How can a small protein grip a surface made mostly of loops, where nonpolar side chains alternate with exposed backbone and scattered charges? That is the problem posed by this site on a DUF2325 domain-containing protein from Planctomycetota.

Target sequence: MSNKRNILVIGEIDRSGFSRIRDWLHQIAPAATVRISKGFDGTSGVHDERLEKSFVDPDVIVVCQSWSDEFSAGEVALALGRWPLALWVCCYGAWCASDGRTRSTWPISVRVPVDEAECRLNHVWQVLTQQRGEPLPLTASRDEAFAFDHCLTPPVARP

Starting minibinder, 89 residues: MGKRLTFVSKDGKITAQAQEYLNKDPGKRPKLVVNEKISDDDTHIYELIVDKDTGEYKSYAVSLKDNERKPPSEEILKIMLSIYKLYKQ

Structure prediction before any mutation:
């Protein structure tokens, strides 16, 4: 019986800035079922929750954001509400790095610079597959996210 | 796949979903996430994380607009706990 994990990738993953994310996906491919879409609209063709039972909810959602306005705040809120139990990582490119709009679209626990994203993804994968530690919650503080990224034991991050 | 409950308020501003973590990881806790639309460009995300062995919970809120972490209001917390009770039936 397959125990593969479901990964949804959103964005233009083929851009050169995301090569390390593509490498990460290749590393985990034997243990994962990966679906790729350029946007959230391509994944929302099912409007009925009963019809959604035929579409397996993702365990991890990797967003590869190429520019600051690629995903609106409303779009993000809707997606977070659709899959609130998934482990979310938004890998944003260098041209988005200091943009206040990117910071105001994604929770601080979700967004990570693309250069640091593989480290975050490895830790997320370890939590999911090796069952060590707890997932980083959507409402995690900056200190909790830092501790998660650096394998520290945060004072209040356990659950 | 575990039980899933979804609630949407009559005005569509509150959306709540509760589900057990699907991958059967030891120690995973039931989660409830609630979205509240505050304005066209602001949504609050609320989490309730419950330890299924002890019944203890943690709950926090974050605004997507300012990314400031806050405790949920007492009213939202009561709503989350009520939805969680329905989930556990």
């Amino acid at each position: 019986m397959s125990n593969k994990r479901n990964i949804l990738v959103i964005g233009e993953i083929d851009r050169s800035g995301f090569s390390r994310i593509r490498d990460w996906l290749h590393q985990i491919a034997p243990a994962a079922t990966v679906r790729i879409s350029k946007g959230f609209d391509g994944t929302s063709g099912v409007h009925d929750e009963r019809l959604e039972k035929s579409f397996v909810d993702p365990d991890v959602i990797v967003v590869c954001q190429s520019w600051s306005d690629e995903f609106s705040a409303g779009e993000v809120a809707l997606a977070l509400g659709r899959w609130p139990l998934a482990l979310w990582v938004c890998c944003y490119g260098a041209w988005c790095a200091s943009d206040g709009r990117t910071r105001s679209t994604w929770p601080i626990s979700v967004r990570v610079p693309v250069d640091e994203a593989e480290c975050r993804l490895n830790h997320v994968w370890q939590v999911l597959t090796q069952q060590r530690g707890e997932p980083l919650p959507l409402t995690a503080s900056r200190d909790e996210a830092f501790a998660f990224d650096h394998c520290l034991t945060p004072p209040v991050a356990r659950p | 796949m575990g039980k899933r409950l979804t609630f949407v308020s009559k005005d569509g501003k509150i959306t709540a979903q509760a589900q057990e973590y699907l991958n059967k990881d030891p120690g995973k806790r039931p989660k409830l996430v609630v979205n509240e639309k505050i304005s066209d460009d602001d949504t609050h995300i609320y989490e309730l994380i419950v330890d299924k062995d002890t019944g203890e919970y943690k709950s926090y809120a974050v605004s997507l607009k300012d990314n400031e972490r806050k405790p949920p209001s007492e009213e939202i917390l009561k709503i989350m706990l009520s939805i969680y009770k329905l989930y556990k039936q």

Every structure and every change in binding described here is predicted rather than measured. Each step modifies the template, the best design so far, and is compared with it.

## Step 1

What do the binder loop changes D25N and L64F do?

Prediction: Little changes, and the template stays. N25 loses the aspartate's contact with target Q131, while F64 meets target A77, L80 and P107, as leucine does. The binder shifts, and its N67 loses contacts with target R103 and P107.

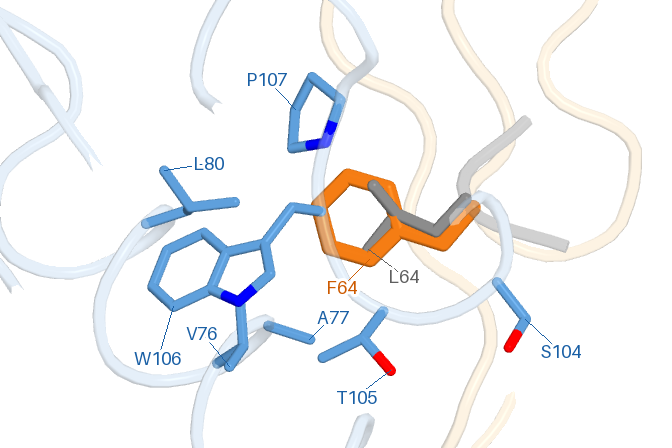
L64F near target A77, L80 and P107, with the old side chain gray, the new orange and target residues blue. These views use one predicted model apiece and draw its polar contacts as dashes; only those that persist from model to model count as bonds in the text.

## Step 2

How do D41N, in a loop, and T43S, in strand 4, fare?

Prediction: They come out level and are not kept. Serine lacks threonine's methyl group and only grazes target A77. Position 41 remains peripheral, charged or neutral.

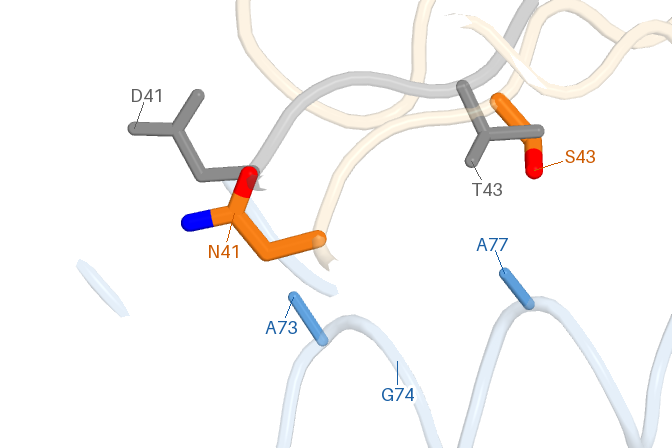
D41N and T43S beside target A73, G74 and A77.

## Step 3

What follows from V33A in strand 3 with D41E?

Prediction: The result is a tie, so the template stands. Alanine retains target P84 but no longer reaches L138, suggesting that contact is dispensable. The longer E41 still only brushes target A73.

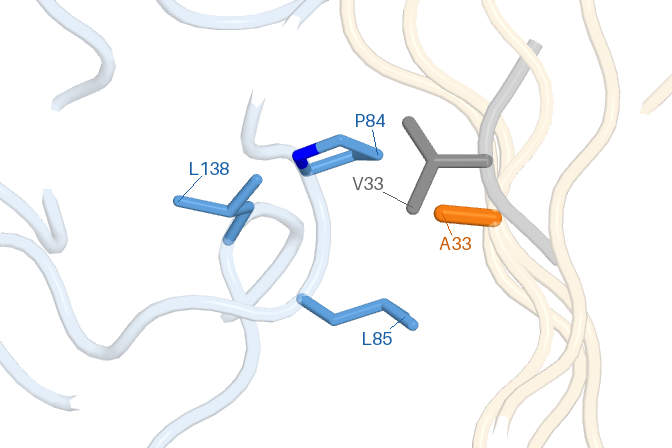
V33A with target P84, L85 and L138.

## Step 4

What happens with D25L and, in strand 4, E47V?

Prediction: The modelled interface deteriorates sharply, and both are dropped. No reliable binding arrangement emerges. In the template, E47 lies along target P137, L138 and T139, hydrogen bonding to that loop's backbone and the T139 side chain. Valine's side chain cannot hydrogen bond, a likely cause, though D25L may contribute.

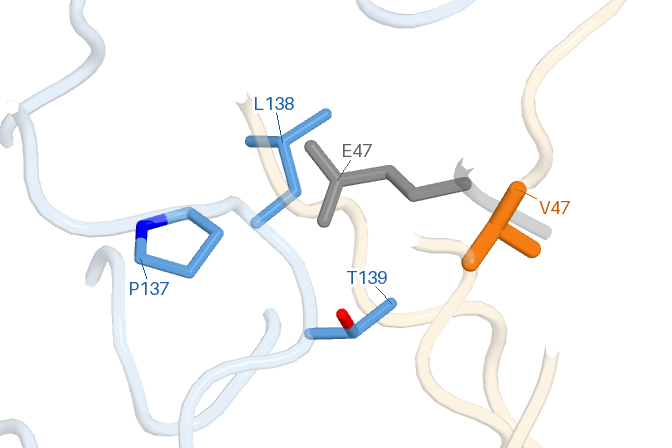
E47V laid onto the earlier pose, by target P137, L138 and T139.

## Step 5

What does L64F do alone?

Prediction: It makes no clear difference, and leucine stays. The ring adds contacts with target V76 and T105, but binder N67 loses its hydrogen bond to the target R103 backbone, perhaps offsetting them.

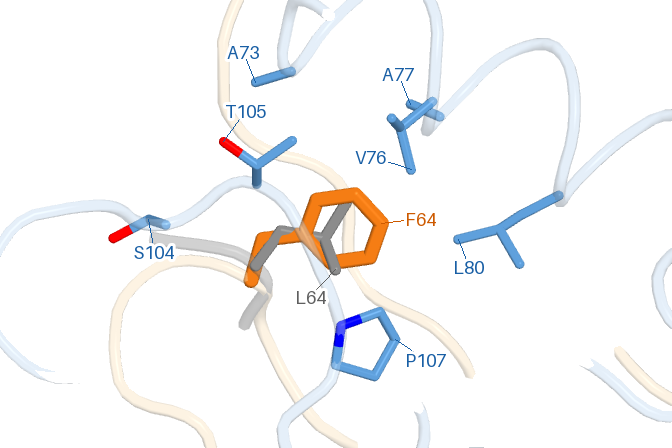
L64F among target V76, A77, L80, T105 and P107.

## Step 6

Do L22N and N23T in strand 2 matter?

Prediction: The pair is neutral and is left behind. Neither original residue has a steady partner, and their small polar replacements merely skim target Q131.

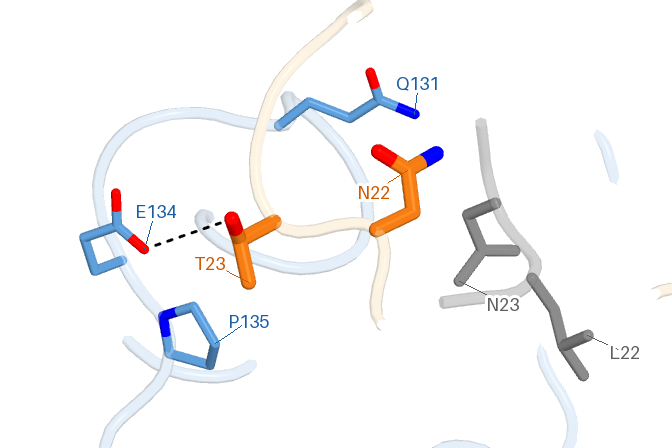
L22N and N23T near target Q131, with the old binder laid onto the new pose.

## Step 7

What is the effect of N35V in strand 3?

Prediction: It is expected to help, and enters the template. Asparagine's hydrogen bond to the target A77 backbone gives way to packing against target L80 and G81. Binder T15 and I45 also settle against target G81 and T139, respectively. This helical patch seems to suit a compact nonpolar group better than an amide.

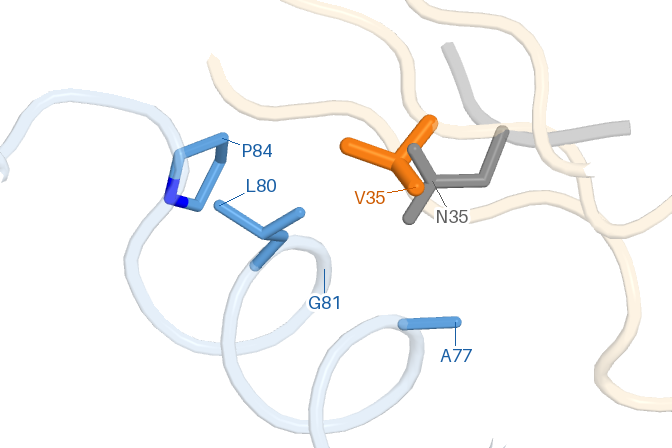
N35V facing target A77, L80, G81 and P84.

## Step 8

How do K31R in strand 3 and V62M in strand 5 fare?

Prediction: The modelled interface improves, and both are kept. Arginine rests on target P135, where lysine makes only glancing contacts nearby. Methionine retains target T139, and binder Y21 gains a hydrogen bond to the target L85 backbone. Longer reach may help, but neither change is isolated.

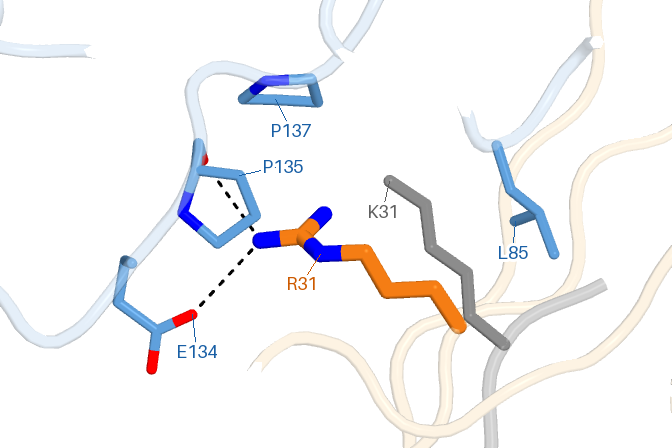
K31R near target L85, P135 and P137.

## Step 9

What about M80L in the binder's helix?

Prediction: It ties with the template and is not adopted. Neither side chain steadily touches the target. Elsewhere, binder R31 and V35 lose packing on target P135 and L80, respectively, without evident cost.

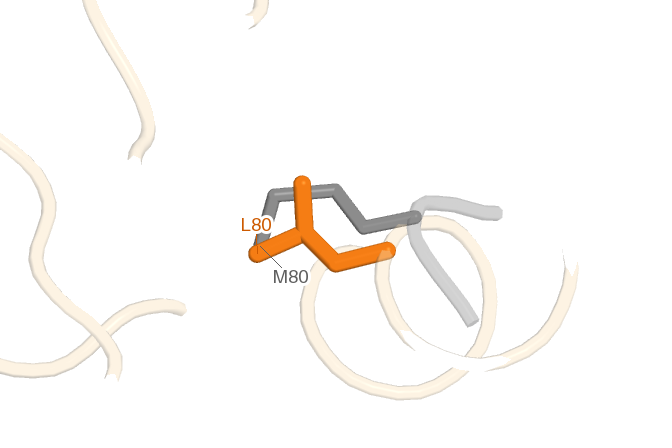
M80L, with no target residue close enough to draw.

## Step 10

What comes of V35F with Y60T in strand 5?

Prediction: This is a predicted loss, and the template stays. F35 additionally reaches target P84, but binder T15 and T43 lose their packing on the target helix. T60 trades aromatic packing on target T139 for a hydrogen bond. Crowding at 35 or the missing ring at 60 could be responsible.

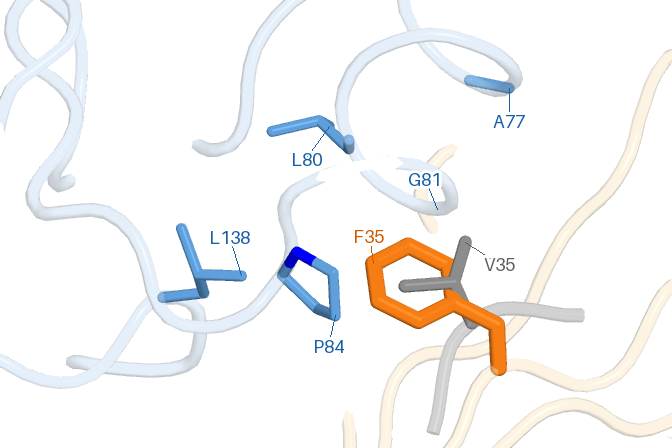
V35F beside target L80, G81 and P84.

## Step 11

What do L22Y in strand 2 and P26K in strand 3 do?

Prediction: They come out ahead and carry forward. Tyrosine lies against target Q131, whereas leucine only grazes that region, and K26 brushes target E134. Binder R31 exchanges packing on target P135 for a hydrogen bond to the L85 backbone. The broad ring may help, though the credit cannot be divided.

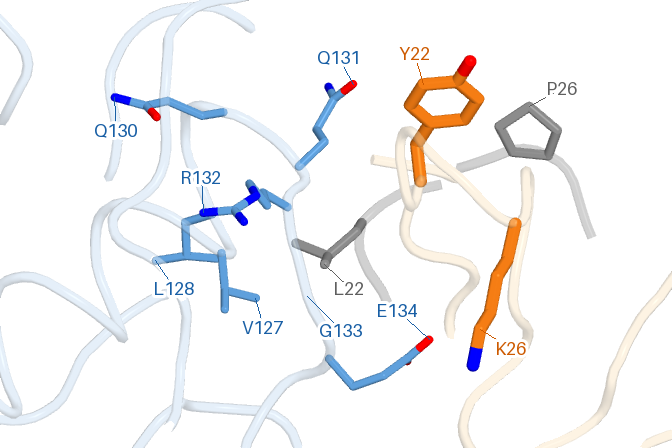
L22Y and P26K near target Q131 and E134.

## Step 12

What if the binder's helix takes I76E and L81D?

Prediction: A predicted gain brings both into the template. Neither position steadily contacts the target, before or after. Binder Q17 gains a hydrogen bond to target D57, and binder D25 a salt bridge to target R132, so the new acids presumably act indirectly.

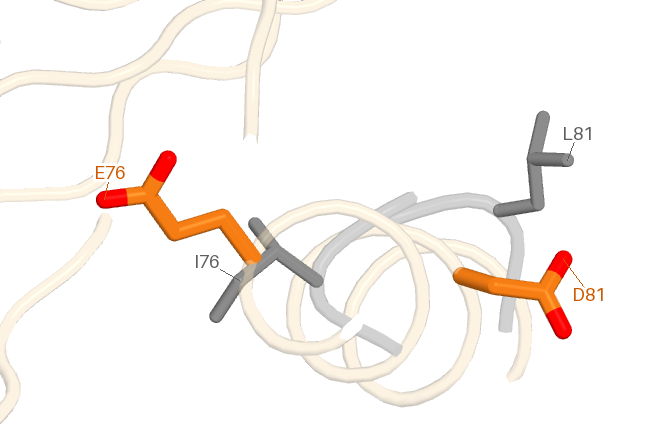
I76E and L81D, with no target residue within drawing range.

## Step 13

How do V8T in strand 1 and P30V in strand 3 fare?

Prediction: The modelled interface improves, and both are retained. The contacts do not explain why: neither position engages the target, and the salt bridge from binder D25 to target R132 disappears.

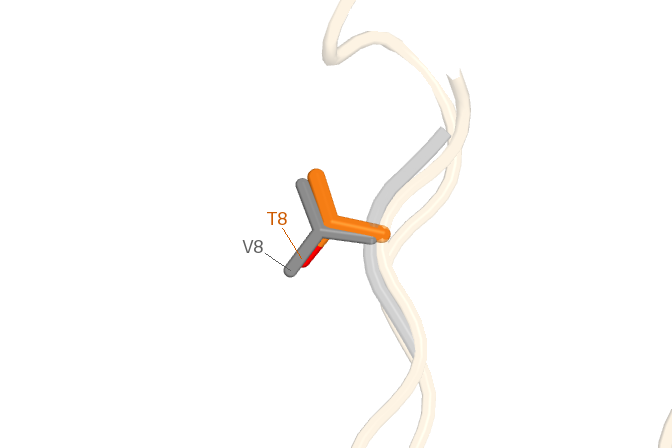
V8T, with no target residue near enough to show.

## Step 14

What results from Q19M in strand 2 with R31Y?

Prediction: The pair is expected to hurt and is discarded. Position 19 remains marginal. Y31 still rests on target L85 but lacks arginine's hydrogen bond to its backbone, a plausible cost. Binder R4 and R29 also lose packing on target L85 and E134, respectively.

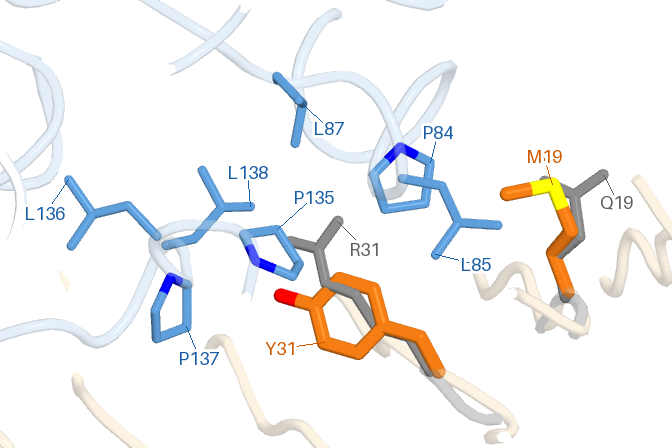
R31Y and Q19M around target P84, L85 and P135.

## Step 15

What do the loop change R4S and V35K do together?

Prediction: They come out behind, leaving the template intact. Serine gives up arginine's salt bridge to target D57 and its packing on L85. Lysine reaches target A77 and G81 but brings charge to a nonpolar patch. Either could explain the loss.

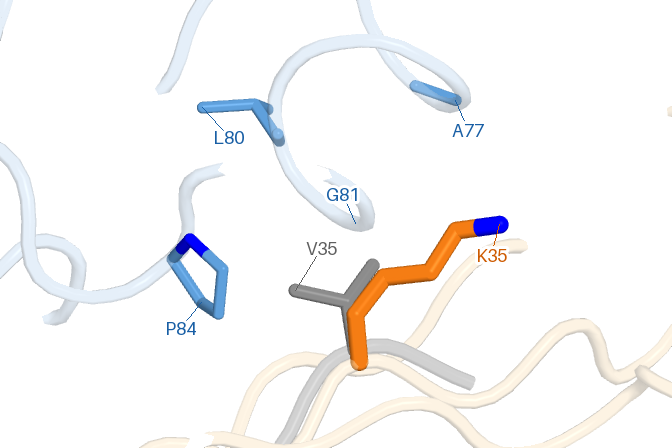
V35K by target A77, L80 and G81.

## Step 16

What does V35I do alone?

Prediction: The outcome is essentially unchanged, so valine remains. Isoleucine keeps target G81 and adds L80 and P84. The patch apparently accepts either branched side chain without rewarding the extra carbon.

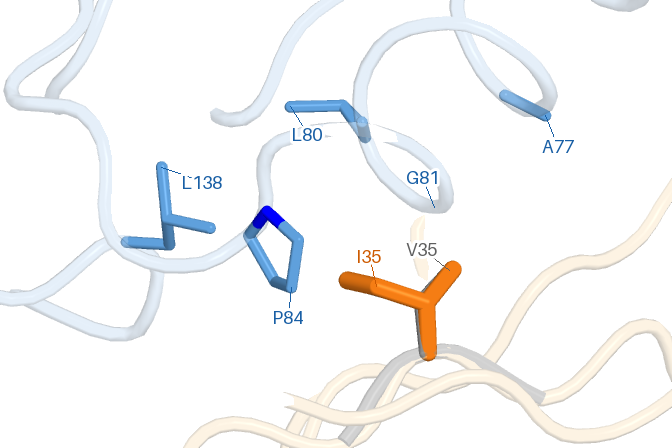
V35I with target L80, G81 and P84.

## Step 17

What follows from E47K with M62I?

Prediction: The predicted loss is large, and neither is kept. The binder cannot be placed with confidence. Lysine reverses the charge of the glutamate that hydrogen bonds to target L138 and T139, while isoleucine replaces a methionine lying on target P107 and T139. Together with step 4, this implicates E47, although it is never changed alone.

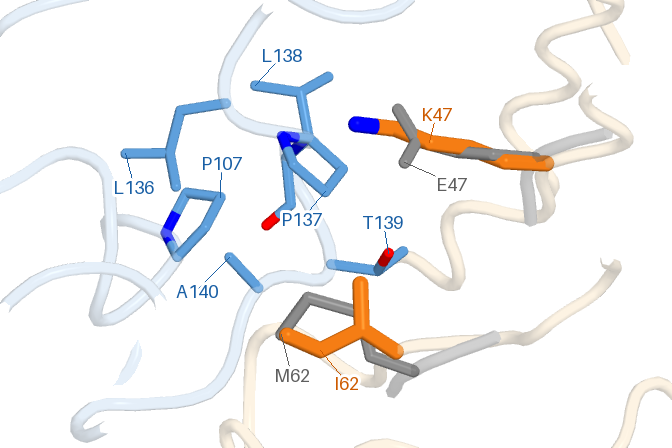
E47K and M62I laid onto the earlier pose, near target P107, L138 and T139.

## Step 18

How do R31I and V35M fare?

Prediction: The modelled interface deteriorates, and the template stands. The binder shifts, and neither new residue holds a steady contact, forfeiting target L85 at position 31 and G81 at 35. Binder Q17 and Y21 lose hydrogen bonds to target D57 and E134, respectively. Either change might cause the shift.

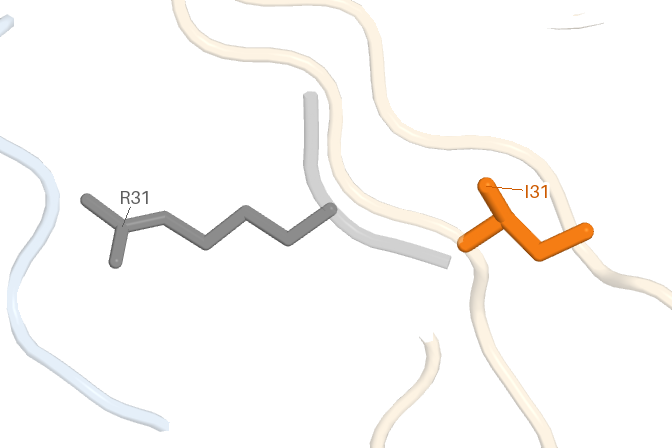
R31I, with the old binder laid onto the new pose and no target residue close enough to draw.

## What the predictions favor

The best design comes from step 13 and carries V8T, L22Y, P26K, P30V, K31R, N35V, V62M, I76E and L81D. It comes out far ahead of the start in the prediction, with a confidently modelled interface.

Final sequence: MGKRLTFTSKDGKITAQAQEYYNKDKGKRVRLVVVEKISDDDTHIYELIVDKDTGEYKSYAMSLKDNERKPPSEEELKIMDSIYKLYKQ

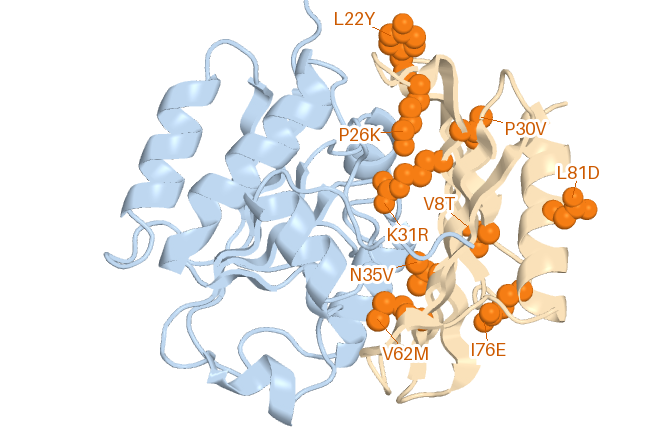
The final complex, with the target pale blue, the binder pale orange and side chains that differ from the start as orange spheres.

The predictions favor glutamate at binder position 47, hydrogen bonding to target L138 and T139, with binder I45, Y60 and M62 packed around that threonine. Binder N67 and R69, never varied, add hydrogen bonds to target backbone. At 35, valine or isoleucine suits the helix around target G81, and N35V is the only gain traced to a single change.

Paired changes suggest keeping arginine at 31 for the target L85 backbone, arginine at 4 for target D57, and tyrosine at 22 for target Q131. With the same caution, the predictions argue against valine or lysine at 47, tyrosine or isoleucine at 31, and long, charged or aromatic side chains at 35.